User: A helix-borne phenylalanine stands out at the binding site of this target, a mycothiol-dependent maleylpyruvate isomerase metal-binding domain-containing protein from Nocardioides.

Target: MTHDAVTTLSAALDQAGELLAVVQTDHLDLPTPCDGWTVRDLGNHLAASPGRFLAMAHGESVDWNAPSDIPPSRWAVQFRADAAALLAHWESQPDDRAGGADFTTAELAVHAWDLAQAVDPGRALDPVVAERALAAMRQGLTPENRVGVFAPEVEVADDASVHDRLAAWAGRDPR

Starting minibinder, 77 residues: PYSISNMIMVSLRDKDGNPLYLFVPQKYFDGDSEEKDEKVLKLFRAFLEYNGITDEEDIKKLEEEFLEIVREYRKRR

How do they meet?

Advisor: The binder's opening loop and two strands sit around target Phe103, while its first helix lies against target Glu144 and its neighbors. Every structure here, and every gain, loss or lack of change, is computed rather than measured. Each variant is built on the best design so far, called the template.

User: What does Leu22Phe/Phe47Ala do?

Advisor: It is predicted to destabilize the complex greatly, so the template stays. Leu22, on the binder's second strand, only grazes target Gly140 and Asn145, while Phe47, on its first helix, rests against target Gln139. The variant cannot be placed reliably, so its contacts are unknown. Crowding on the strand or a cavity beside the helix could be responsible.

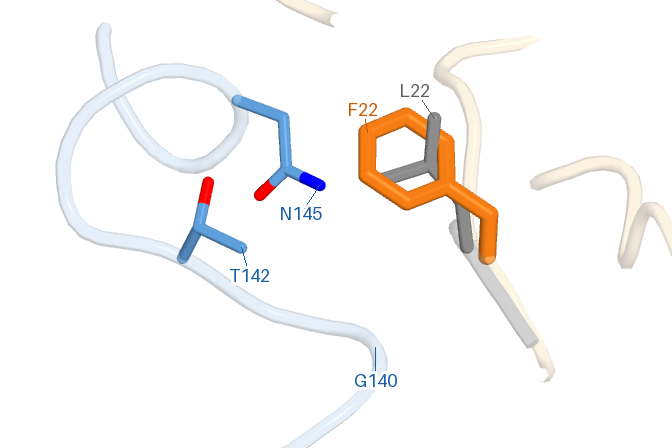
Leu22Phe is laid onto the earlier design's pose near target Gly140, Thr142 and Asn145, with the old side chain gray, the new one orange and target residues blue. In every panel, a dashed line is a polar contact in that particular model; the text follows the consensus of the predictions, so the two can differ.

User: And Met7Tyr?

Advisor: Predicted binding is stronger, and this variant becomes the template. On the binder's first strand, methionine touches target Leu141, Asn145 and Val149. Tyrosine keeps those contacts, reaches target Phe103 and Phe150, and hydrogen-bonds to the backbone of Asn145. A ring with a polar tip seems to suit this aromatic pocket, although two contacts elsewhere drop away.

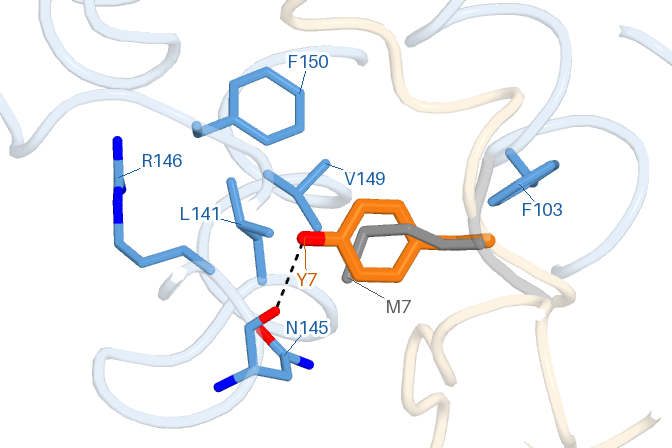
Met7Tyr is shown among target Phe103, Leu141, Asn145, Val149 and Phe150.

User: What about Ala46Ser?

Advisor: The calculation is indifferent, so alanine stays. Either small residue on the binder's first helix lies against target Glu144, and the added hydroxyl finds no hydrogen-bond partner on the target.

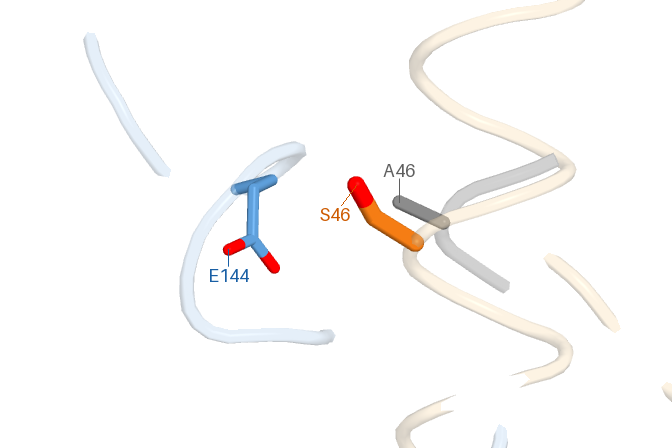
Ala46Ser is shown beside target Glu144.

User: How does Tyr2Gln fare?

Advisor: It is favored by the calculation and carried forward. In the binder's opening loop, both residues touch target Phe150 and Ala151 and bond through their backbone to target Arg172. Glutamine gives up contact with target Asp35 but adds a hydrogen bond to the backbone of Ala151, which may be worth more here than the ring's bulk.

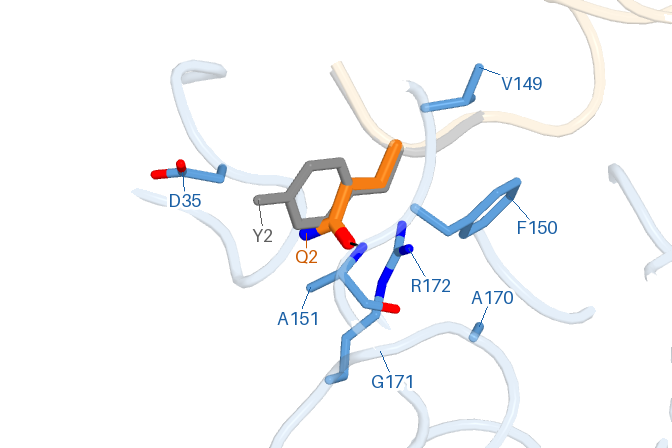
Tyr2Gln is shown with target Asp35, Phe150, Ala151 and Arg172.

User: What happens with Pro25Ser/Tyr50Lys?

Advisor: Predicted binding is about the same, and neither edit is kept. Binder Pro25, on the second strand, only brushes target Asn145, and serine makes no lasting contact. Binder Tyr50, on the first helix, covers target Thr142, Pro143 and Glu144 and hydrogen-bonds to the glutamate, whereas lysine just skims the first two. The contacts do not explain why this loss goes unpenalized.

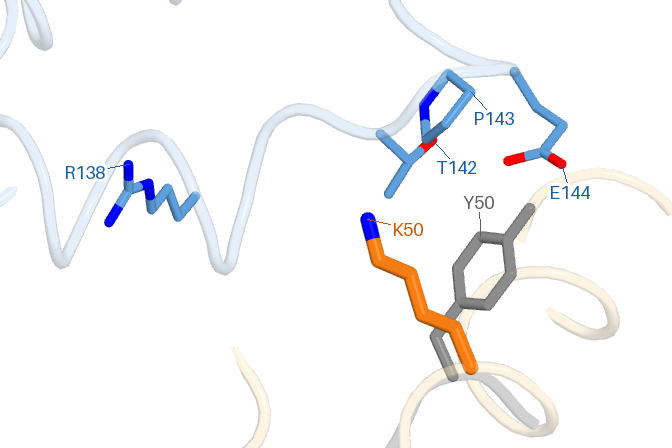
Tyr50Lys is shown near target Thr142, Pro143 and Glu144.

User: And Phe23Tyr/Tyr50His?

Advisor: The pair is predicted to stabilize the complex, and both edits enter the template. On the binder's second strand, Tyr23 retains the ring's contacts with target Phe103, Met137, Gly140 and Leu141, and adds a hydrogen bond to the backbone of target Ala136. Binder His50 preserves the old contacts, including the bond to target Glu144, with a smaller ring. Since the edits arrive together, neither can take the credit.

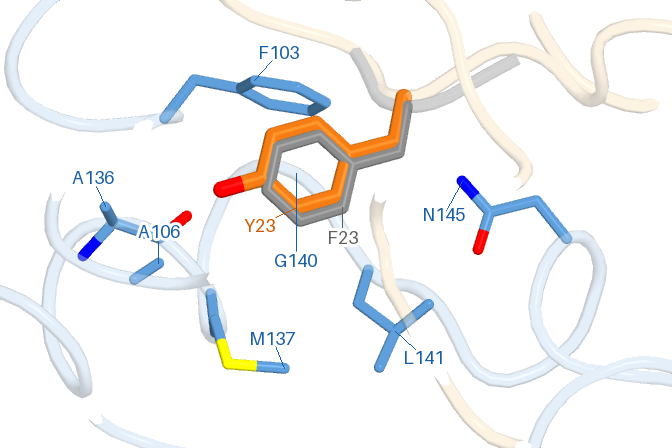
Phe23Tyr is shown among target Phe103, Ala136, Met137, Gly140 and Leu141.

User: What does Pro1Leu/Tyr21Gln do?

Advisor: It leaves predicted stability essentially unchanged, and the template stands. At the binder's tip, leucine leans on target Trp37 as proline does. On its second strand, Gln21 loses the ring's packing against target Gly99 and Gln139 but keeps its backbone bond to Gln139. Binder Asn51 gains a hydrogen bond to that same glutamine, perhaps compensating.

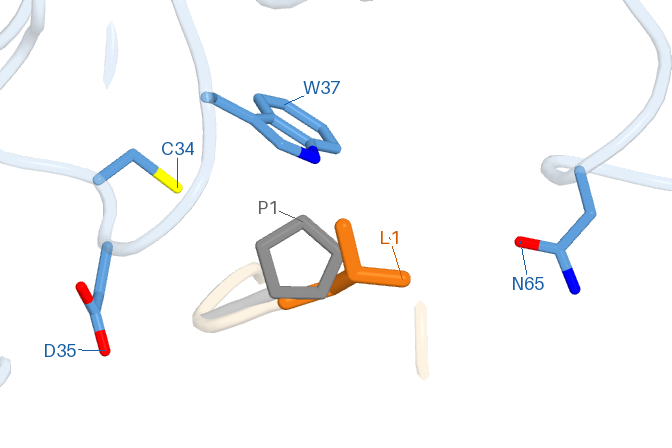
Pro1Leu is shown near target Cys34, Asp35 and Trp37.

User: What about Tyr7Arg/Arg76Lys?

Advisor: It is strongly disfavored by the calculation, and the template stays. Binder Arg7 keeps the bond to the backbone of target Asn145 and contact with Val149, but loses tyrosine's packing against target Leu141, Asn145 and Phe150. On the binder's second helix, Arg76 has no stable target contact, and lysine merely grazes target Gly59. A charge in a hydrophobic pocket is the likelier cause, though the edits are not separated.

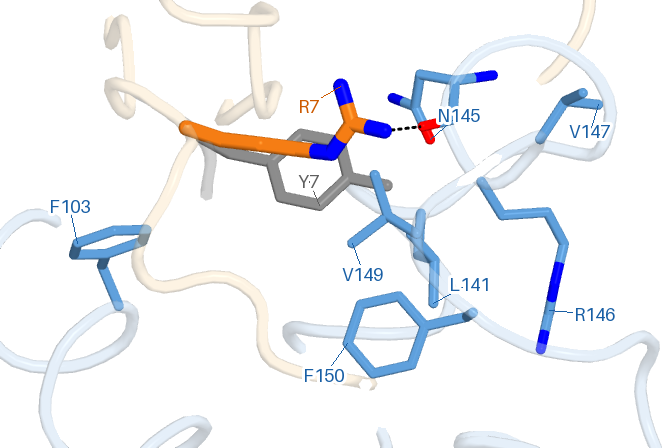
Tyr7Arg is shown among target Phe103, Leu141, Asn145, Val149 and Phe150.

User: How about Ile4Leu/Tyr21Asn?

Advisor: This variant has stronger predicted binding and becomes the template. In the binder's opening loop, Leu4 keeps isoleucine's contacts with target Phe103, Ala106, Glu107 and Phe150, and recovers one with Met137 that was lost with Phe23Tyr/Tyr50His. Binder Asn21 sheds the ring's packing but retains the backbone bond to target Gln139. Binder Met9, Arg13 and Asn51 also gain contacts. Leucine, branching farther from the backbone, may fit the largely hydrophobic pocket better, but its effect is not isolated.

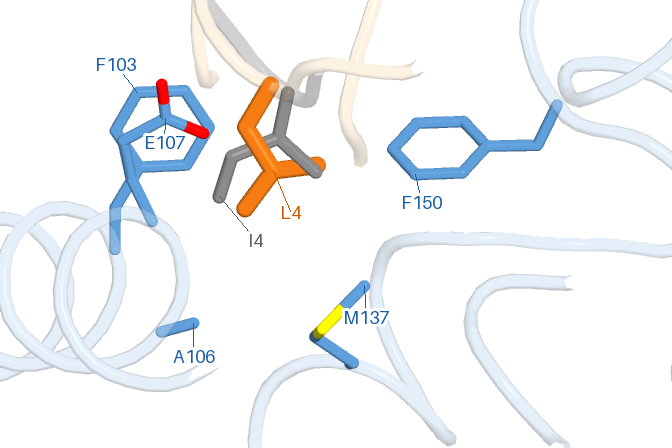
Ile4Leu is shown among target Phe103, Ala106, Glu107, Met137 and Phe150.

User: And Asn51Gln?

Advisor: It is neither favored nor disfavored by the calculation, so asparagine stays. From the binder's first helix, either amide hydrogen-bonds to target Gln139. The longer glutamine also presses against that residue, with no evident benefit.

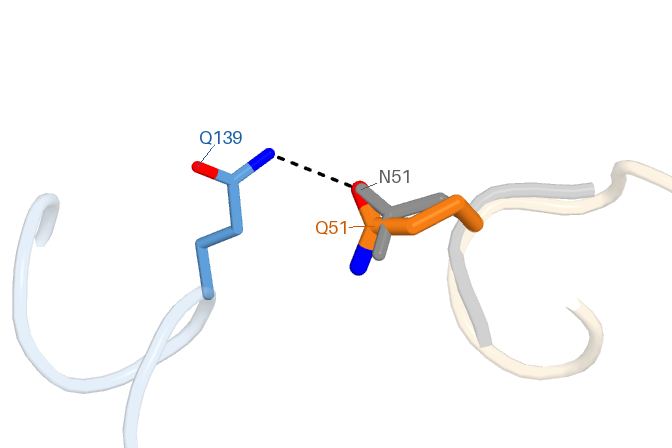
Asn51Gln is shown beside target Gln139.

User: What happens with Met9Leu?

Advisor: Predicted binding holds steady, and methionine remains. On the binder's first strand, leucine still covers target Gly99 and Phe103 but misses Gly100. Either hydrophobic side chain appears adequate for this patch.

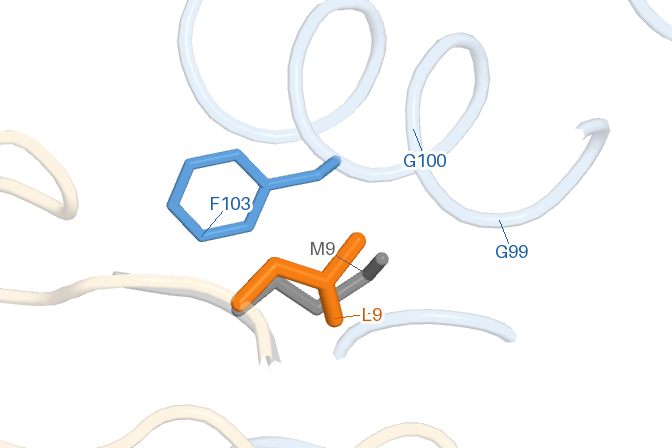
Met9Leu is shown with target Gly99, Gly100 and Phe103.

User: What about Arg13Val?

Advisor: The calculation finds little difference, so the template keeps arginine. It reaches from the binder's first strand to hydrogen-bond with the backbone of target Asp96, while valine makes no persistent contact. That bond probably adds little, as is common when water competes for a flexible side chain.

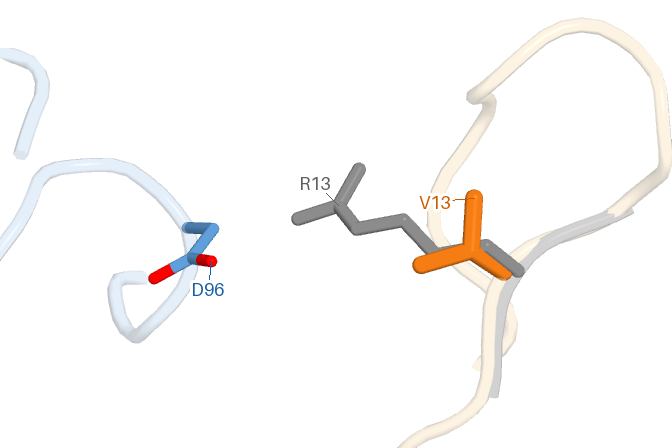
Arg13Val is shown near target Asp96.

User: How does Tyr23Phe fare?

Advisor: Predicted stability is about the same, and tyrosine stays. Removing the hydroxyl costs the bond to target Ala136, but the ring's packing and the backbone bonds to target Gly140 and Asn145 survive. The hydroxyl thus seems dispensable in this template, which cautions against crediting it for the Phe23Tyr/Tyr50His gain.

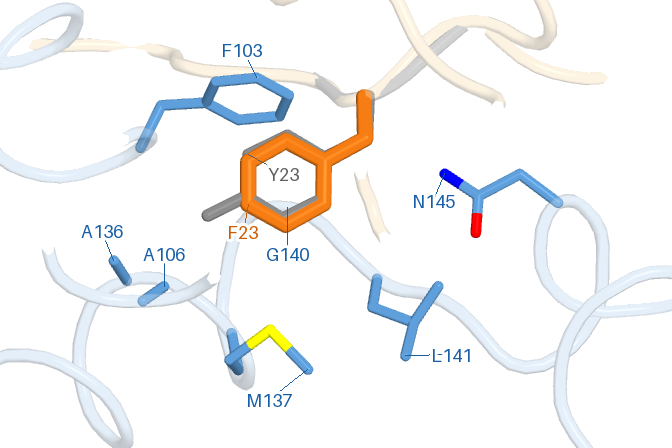
Tyr23Phe is shown among target Phe103, Ala136, Met137, Gly140 and Leu141.

User: And Tyr23Ala/Asn51Lys?

Advisor: Predicted binding is weaker, and both edits are dropped. Binder Ala23 keeps the backbone bonds but loses the packing against target Phe103, Met137, Gly140 and Leu141, along with the bond to Ala136. Binder Lys51 scarcely reaches target Gln139, and binder Met9 and Arg13 lose contacts too. An emptied hydrophobic pocket is a plausible cause, though the lysine may contribute.

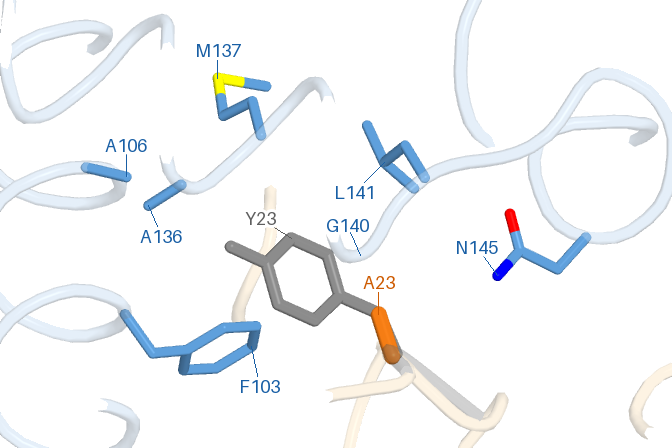
Tyr23Ala is shown with target Phe103, Met137, Gly140, Leu141 and Asn145.

User: What does Ser5Met/Asn51Ser do?

Advisor: It comes out neutral in the calculation and is not kept. In the binder's opening loop, Ser5 touches only target Trp64, while methionine also reaches target His45, Phe53 and Met56. Binder Ser51 loses the bond to target Gln139. The effects may cancel, or both may be small.

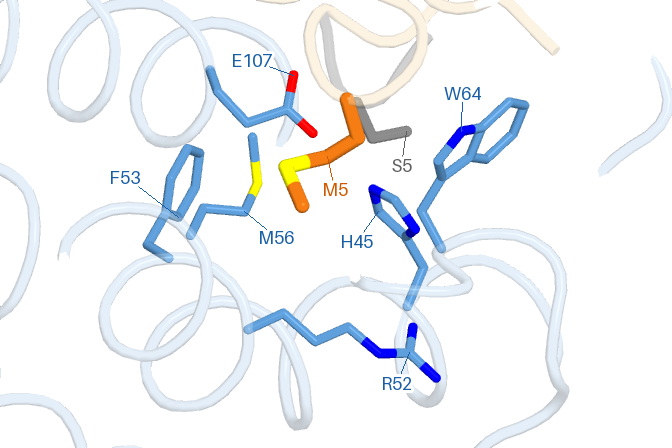
Ser5Met is shown near target His45, Phe53, Met56 and Trp64.

User: Which design is best overall?

Advisor: The one carrying Tyr2Gln/Ile4Leu/Met7Tyr/Tyr21Asn/Phe23Tyr/Tyr50His. Its predicted binding is far stronger than the starting design's, and its interface is modelled with confidence.

Final sequence: PQSLSNYIMVSLRDKDGNPLNLYVPQKYFDGDSEEKDEKVLKLFRAFLEHNGITDEEDIKKLEEEFLEIVREYRKRR

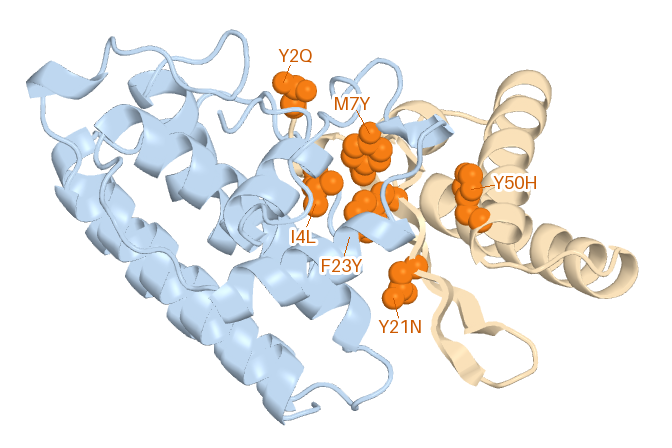
The whole final complex is shown with the target pale blue, the binder pale orange and side chains that differ from the start as orange spheres.

User: What does this target want from a binder?

Advisor: The predictions favor filling the hydrophobic surface formed by target Phe103, Met137, Leu141 and Phe150, using tyrosine at binder position 7, either tyrosine or phenylalanine at 23, and aliphatic side chains at 4 and 9. Around that core, they favor glutamine at binder position 2, bonding to the target's backbone, and accept histidine at 50 beside target Glu144. Binder positions 13, 46 and 51 tolerate the single edits tried. The predictions argue against a charge at 7, alanine at 23, and added bulk at 22 combined with loss of the ring at 47, though each of these warnings comes from paired edits.